# Reshaping a minibinder for a Fusobacterium PRD protein

The target is a PRD domain-containing protein from Fusobacterium, possibly just one domain of it. Its binding site spans several helices and nearby loops, with hydrophobic patches bordered by charged side chains.

Target sequence: MKELLKDVQTRLKMSDEEFDMYLPDAEHTTKILKEEKIEFLPDFKLVFYAHMISLAKRLKEDIALDCGDDCPEDEVEREAIEVSEKIIIPLAEKYKRDLNRMEIVLAAIQLQLAMEMQKEN

Starting minibinder, 92 residues: GKKKKLEKLEEFLDEDDEDKEERREMLLLKLDEMLDRFLYQMSIQFLRKFRKSGDKESRRKRRKKYAEAMEKAMELFAKLKEIEKEEEEKDQ

Structure prediction before any mutation:
Amino acid sequence: MKELLKDVQTRLKMSDEEFDMYLPDAEHTTKILKEEKIEFLPDFKLVFYAHMISLAKRLKEDIALDCGDDCPEDEVEREAIEVSEKIIIPLAEKYKRDLNRMEIVLAAIQLQLAMEMQKEN
Amino acid sequence: GKKKKLEKLEEFLDEDDEDKEERREMLLLKLDEMLDRFLYQMSIQFLRKFRKSGDKESRRKRRKKYAEAMEKAMELFAKLKEIEKEEEEKDQ
Repeated sequence: MKELLKDVQTRLKMSDEEFDMYLPDAEHTTKILKEEKIEFLPDFKLVFYAHMISLAKRLKEDIALDCGDDCPEDEVEREAIEVSEKIIIPLAEKYKRDLNRMEIVLAAIQLQLAMEMQKEN
Repeated sequence: GKKKKLEKLEEFLDEDDEDKEERREMLLLKLDEMLDRFLYQMSIQFLRKFRKSGDKESRRKRRKKYAEAMEKAMELFAKLKEIEKEEEEKDQ
């Protein structure tokens, strides 16, 4: 796990200070993924953590993504939404921000992909 | 020559150090946003196509192609961030 997060740091060009700031959020994410028995293929895992770090940055900086009229909520199953909520709600609470539904759905898209790819082996 | 004229234009349009820092921070934040938007848009499109693929080999090929595209996108934005940081070093 630490080696993967260093790879994320390198690919996102994060300073050591920035990396240390969001490391606990990545560890929280990992804990929930393990509890829910969700495994990503390596390249997809890298992308998911990059997204989650970006989301944590948005929470810290009080920036919200807007679903607008084109929210892909119908693309994800309830199970993926629930896992996304388990990850993101505590992060929103940590940064004392209101939760954006779009953030839940976007993370759920990648979780849905992981769940579907796991079923296929 | 051209270099001296460019330097005079930069002085005319130049901003204080705080304004330069704010513009740089906005550009870096914009790059992060653009990458994340690309990645989640790709994820939405991939999910739709993954479900429509009828056989396992077709899904495997799509998965591999998607992973390559996302990796290339991350490499591109990392290079763009390096370019922005190198411009900062030259200004110092």

The binder's second helix runs past target H51, I109 and L113, while its third covers target F44 and V47 and extends to K13. All structures and binding effects here are computed, and would take experiments to confirm. Each mutant is compared with the baseline, the best design so far, and every change is in the binder.

## 1. L29K and L47I

Together, L29K and L47I are predicted to destabilize the complex substantially. On helix 2, L29 rests against target E61, but lysine finds no lasting partner despite its complementary charge. I47 keeps leucine's contacts with target Q112 and L113 and adds I109. Elsewhere, binder D32 loses its salt bridge to target K57, so the cost may extend beyond the changed positions.

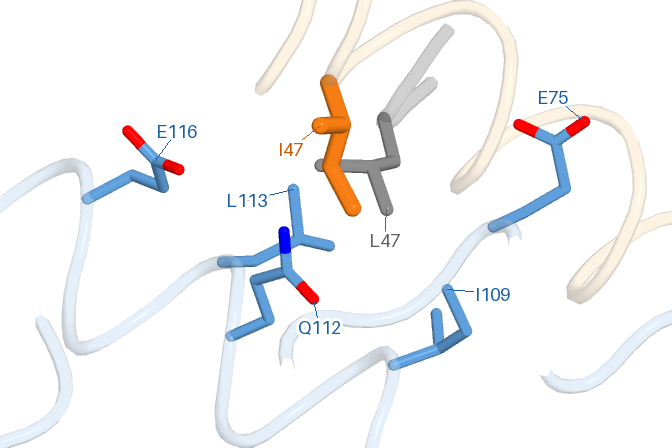
L47I near target I109, Q112 and L113, with the old side chain gray, the new one orange and target residues blue. In every panel, a dashed line is a polar contact in that particular model; the discussion ignores those that don't recur across predictions.

## 2. D36Q and E75D

With D36Q and E75D, the modelled interaction gets weaker. D36, on helix 2, hydrogen-bonds to target H51 and forms a salt bridge with R58. Neutral glutamine gives up both and hydrogen-bonds to target S54. On helix 3, D75 gains a salt bridge to target R11, apparently too little compensation.

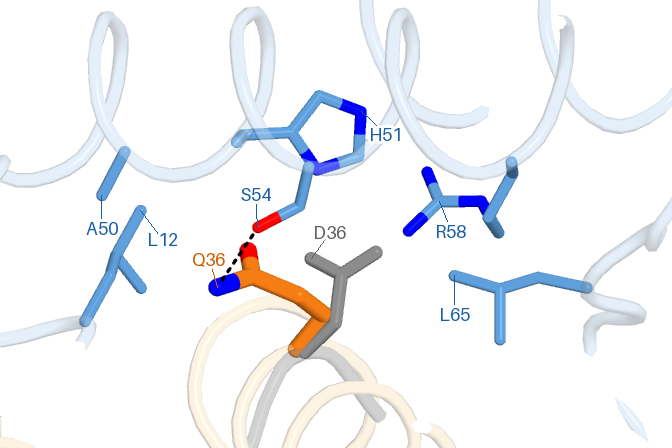
D36Q beside target H51, S54 and R58.

## 3. Y40F and S43R

The Y40F and S43R mutant comes out behind in the prediction. Both sit on helix 2. Where tyrosine touches target L106, phenylalanine also reaches P72, M102, V105 and I109, and R43 adds a hydrogen bond to target Q110. However, binder L39 and F46 lose target V47 and F44, respectively. Accommodating the long arginine may disturb neighboring packing.

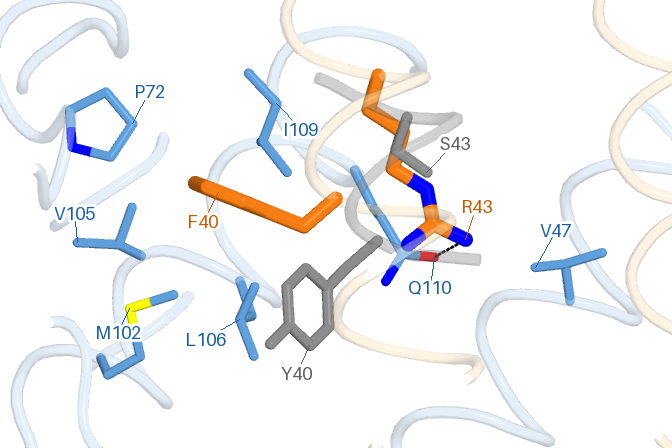
Y40F and S43R among target P72, L106, I109 and Q110.

## 4. K56R and K81V

Combining K56R with K81V makes the modelled interaction far weaker, leaving no reliable binding geometry. In the baseline's helix 3, K56 lies against target E120, and K81 hydrogen-bonds to the backbone of target L12. Valine removes a possible repulsion with target K57, but its side chain cannot donate that bond.

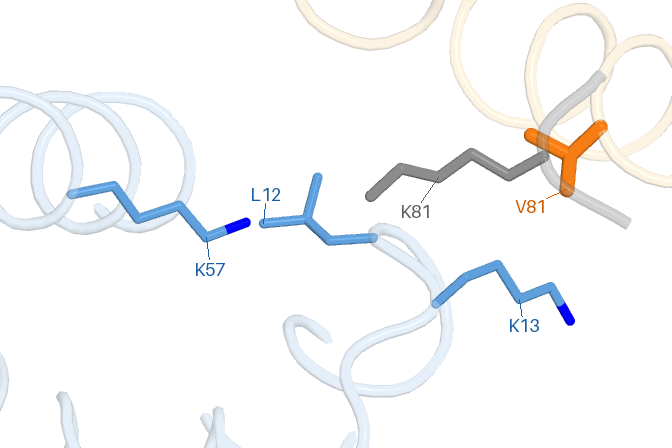
K81V overlaid on the earlier pose, near target L12, K13 and K57.

## 5. L35I and D36R

L35I with D36R falls far behind in the prediction, and the binder's placement becomes uncertain. L35 only grazes target L12 in the baseline, whereas D36 pairs with target R58. Reversing that charge would put two arginines together, a plausible source of the loss.

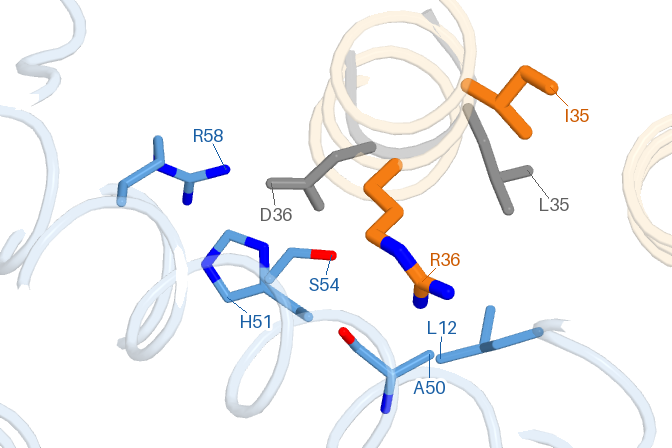
D36R and L35I overlaid on the earlier pose, near target L12, H51 and R58.

## 6. I44E and K85R

A large destabilization is predicted for I44E plus K85R, with no dependable pose to inspect. Baseline I44, on helix 2, nestles against target P72 and I109, while K85 on helix 3 hardly reaches target K13. Pressing a charged glutamate against that nonpolar patch would probably strip away water without supplying a partner.

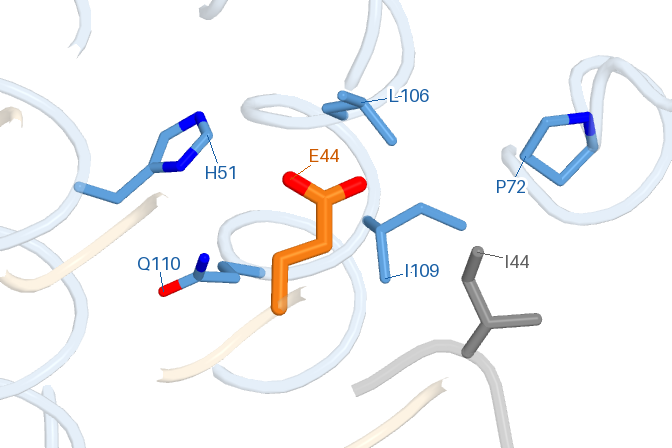
I44E overlaid on the earlier pose, near target P72, L106 and I109.

## 7. L39Q and A67Y

The modelled interaction weakens sharply with L39Q and A67Y. Binder position 39 trades hydrophobic contact with target V47 for a hydrogen bond to H51, and binder D36 loses its hold on that histidine. On helix 3, Y67 reaches target F44 as well as D43. Glutamine may compete with D36, or the bulky tyrosine may crowd the interface.

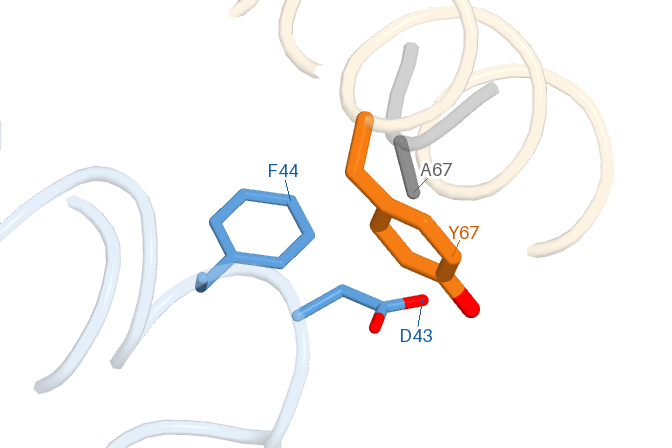
A67Y next to target D43 and F44.

## 8. Y40F and A78S

Y40F and A78S leave the modelled interaction essentially unchanged, so the starting design remains the baseline. F40 keeps target L106 and adds C67 and P72. Binder position 78 exchanges contact with target K13 for a hydrogen bond to the R11 backbone. Phenylalanine seems tolerable, which casts suspicion on S43R in mutant 3 without isolating it.

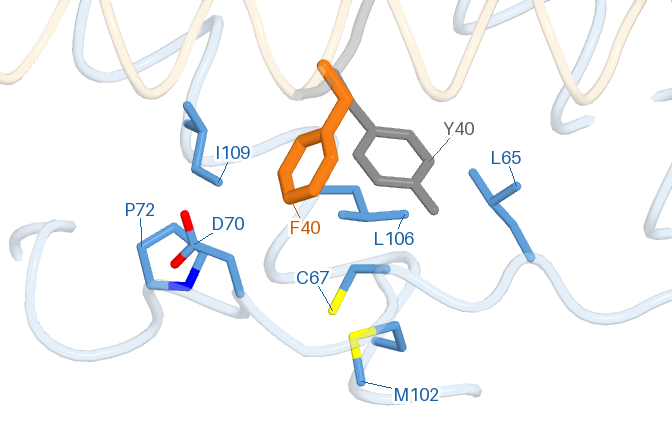
Y40F near target C67, P72 and L106.

## 9. S43N and R59K

S43N and R59K are predicted to stabilize the complex, and both enter the baseline. Serine only skims the target, while the somewhat larger asparagine settles against its I109 and L113. On helix 3, K59 preserves the salt bridge to target E120 and adds packing there.

Binder Y40 also gains target P72, V105 and I109, although binder D36 loses its hydrogen bond to target H51. A closer fit around target I109 may outweigh that loss, but neither change can be credited alone.

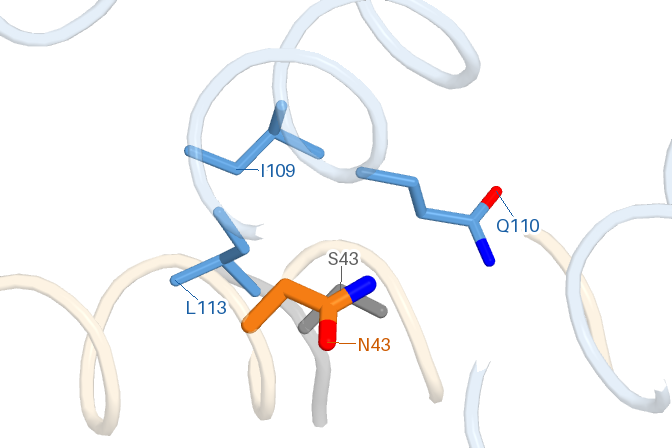
S43N beside target I109, Q110 and L113.

## 10. D36M and I44L

Against the new baseline, D36M and I44L come out behind in the prediction. Methionine keeps target H51 and reaches L65 and L106, but sacrifices the salt bridge to R58. L44 retains target E75 and I109 while losing P72. As with glutamine and arginine, the result fits a preference for negative charge at binder position 36.

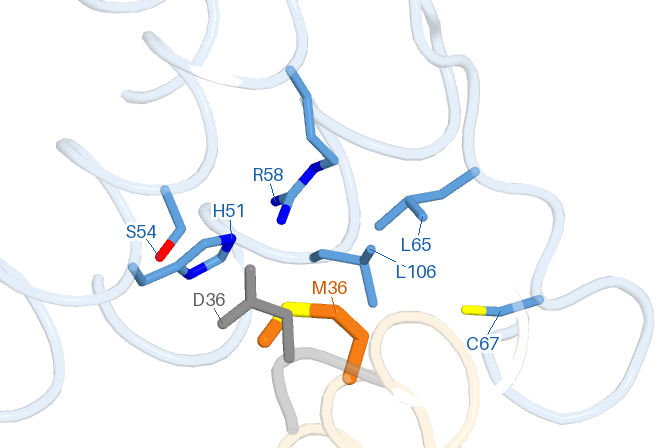
D36M among target H51, R58, L65 and L106.

## 11. E33K and L47S

E33K and L47S greatly weaken the modelled interaction, and no convincing arrangement emerges. In the baseline, E33 touches target L65, and L47 covers target I109, Q112 and L113. Small, polar serine would probably leave that patch poorly filled, though the charge reversal could also contribute.

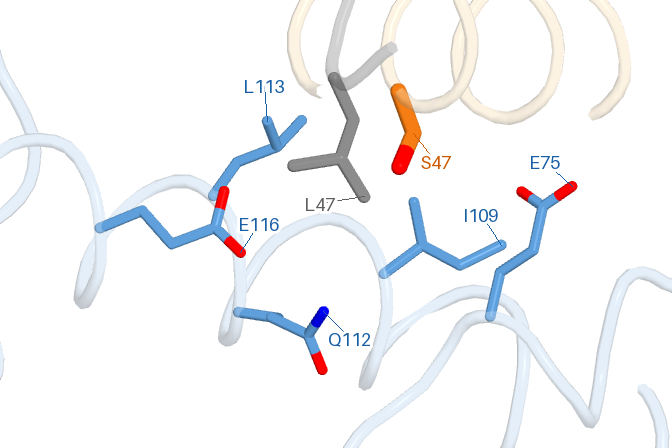
L47S near target I109, Q112 and L113.

## 12. F50N and R63Y

The prediction puts F50N with R63Y far behind, without a trustworthy pose. Baseline F50 lies across target E116, M117 and E120, while R63 reaches from helix 3 to target L41, F44 and M117. Asparagine offers less surface and tyrosine less flexibility, so both helices may lose their fit around target M117.

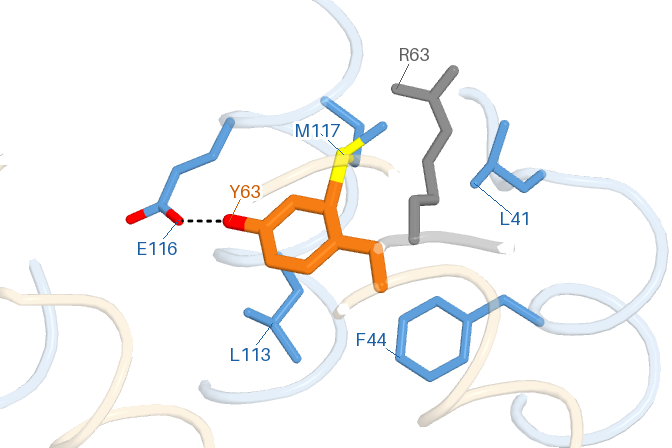
R63Y near target L41, F44 and M117.

## 13. L47Q and R48Y

Introducing L47Q and R48Y is predicted to destabilize the complex severely, and how the mutant would dock is unclear. Glutamine puts a polar amide where leucine meets target I109 and L113. Tyrosine cannot replace the salt bridge from R48 to target E75. Either loss could matter.

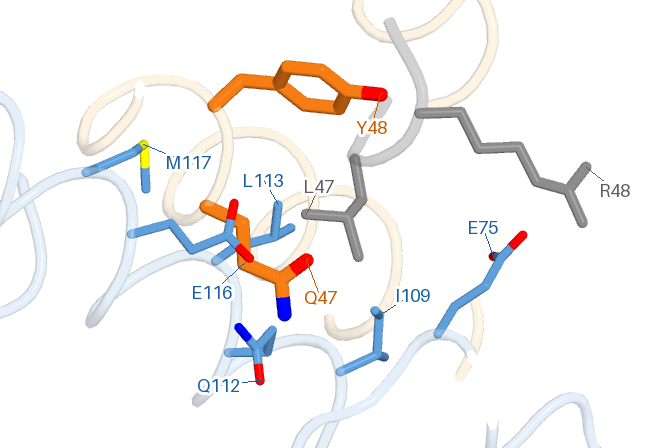
L47Q and R48Y overlaid on the earlier pose, near target E75, I109 and L113.

## 14. M74F and A78M

With M74F and A78M, the modelled interaction gets stronger, and both are carried forward. On helix 3, M74 touches target R11 and V47, whereas phenylalanine sits among L12, L46, V47 and A50. M78 reaches target L12, where alanine made little contact with anything. Fuller coverage of this hydrophobic patch plausibly outweighs the loss of binder K81's hydrogen bond to the target backbone.

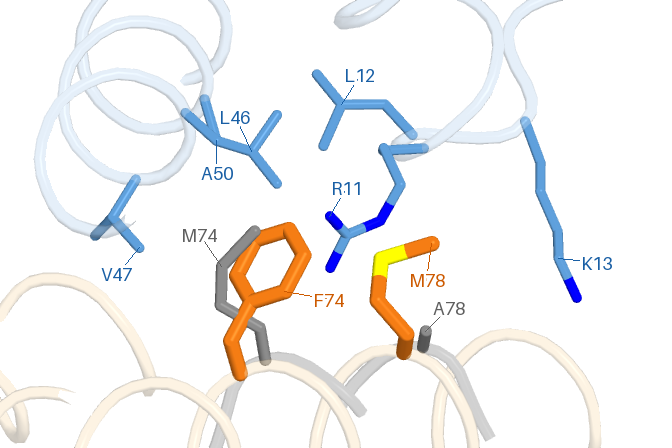
M74F and A78M beside target L12, L46, V47 and A50.

## 15. M26K and L39I

M26K and L39I are predicted to destabilize the updated complex. On helix 2, M26 leans on target I63, a loop contact that lysine fails to maintain. I39 meets target V47 more fully than leucine does, but that apparently cannot make up for the lost hydrophobic contact.

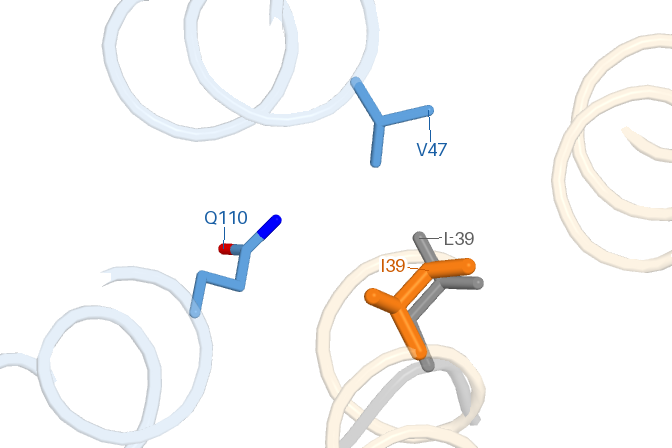
L39I near target V47 and Q110.

## 16. F50D and E71I

For F50D with E71I, the modelled interaction is much weaker. F50 rests against target E120, while aspartate touches L113 and brings negative charge close to E116 and E120. Binder position 71 swaps its salt bridge with target R11 for packing against R11, L46 and V47. The binder shifts, perhaps through repulsion, and its M26 and L29 lose contacts.

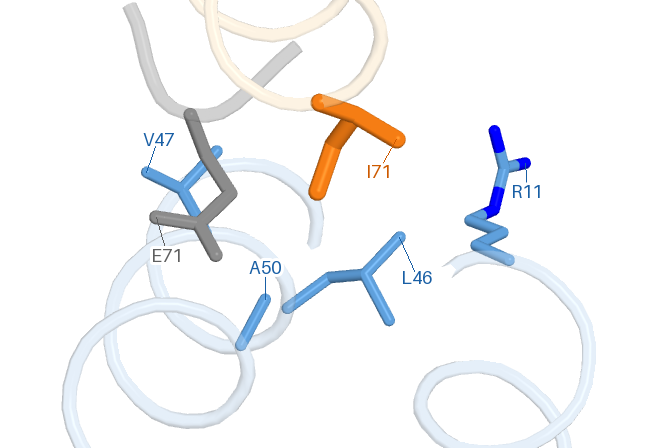
E71I near target R11, L46 and V47, with the old binder overlaid on the new pose.

## 17. F46L and R63K

F46L and R63K land far behind in the prediction, with the binding mode unresolved. Baseline F46 contacts target L113 and M117, and R63 contacts target L41 and M117. Both replacements keep the general chemistry but are smaller, suggesting that shape and reach matter here.

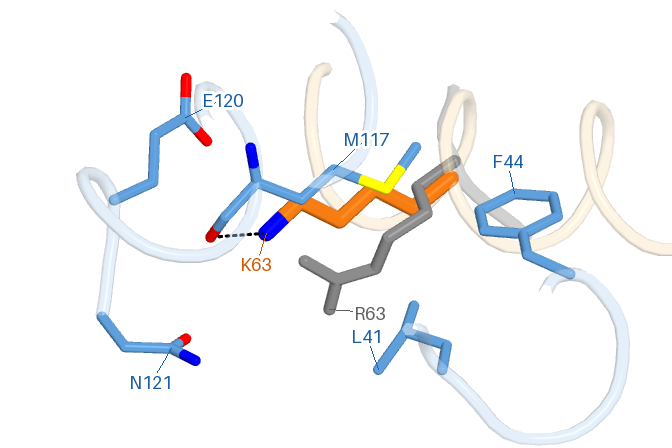
R63K near target L41, F44 and M117.

## 18. L29A and R51K

Pairing L29A with R51K is predicted to destabilize the complex heavily, and the binder cannot be placed reliably. Alanine is probably too short to reproduce L29's contacts with target K57, E61 and I63. Lysine keeps R51's charge, but may not bridge target E77 and E116 as arginine's broad tip does.

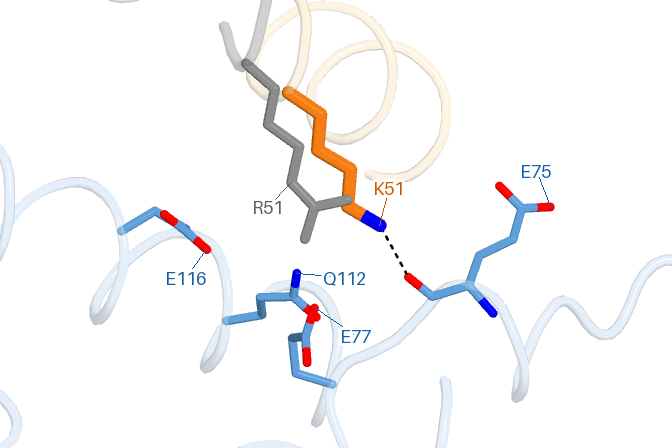
R51K near target E75, E77 and E116.

## What this target wants from a binder

The best design carries S43N, R59K, M74F and A78M, and comes out far ahead of the start in the prediction, with a confidently modelled interface.

Final sequence: GKKKKLEKLEEFLDEDDEDKEERREMLLLKLDEMLDRFLYQMNIQFLRKFRKSGDKESKRKRRKKYAEAMEKAFELFMKLKEIEKEEEEKDQ

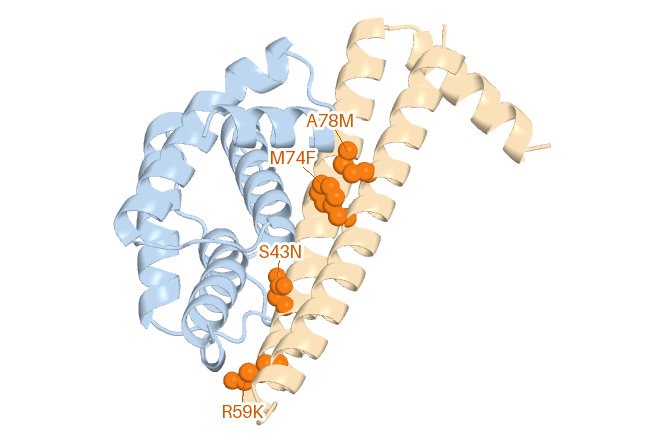
The final complex, with the target pale blue, the binder pale orange and side chains that differ from the start as orange spheres.

The predictions favor well-fitted hydrophobic coverage from both helices. On helix 2, aromatic Y40 and F46, aliphatic I44 and L47, and medium-sized N43 cover the target's L106, I109, L113 and M117. Binder M26 and L29 extend the interface to target I63. On helix 3, bulky F74 and M78 cover the patch around target L12, while binder Y66 and M70 meet target F44.

Around this packing, the predictions favor complementary charges: acidic binder D36 and E71 opposite target R58 and R11, and basic binder R48, R51 and K59 opposite target E75, E77, E116 and E120.

They disfavor removing the acid at binder position 36, adding one at 44 or 50, making 26, 29 or 47 polar, and shrinking the side chains around target M117. Because the changes come in pairs, each single-position preference is an inference. Extra contacts alone do not ensure a stronger modelled interaction, since their value seems to depend on what they displace.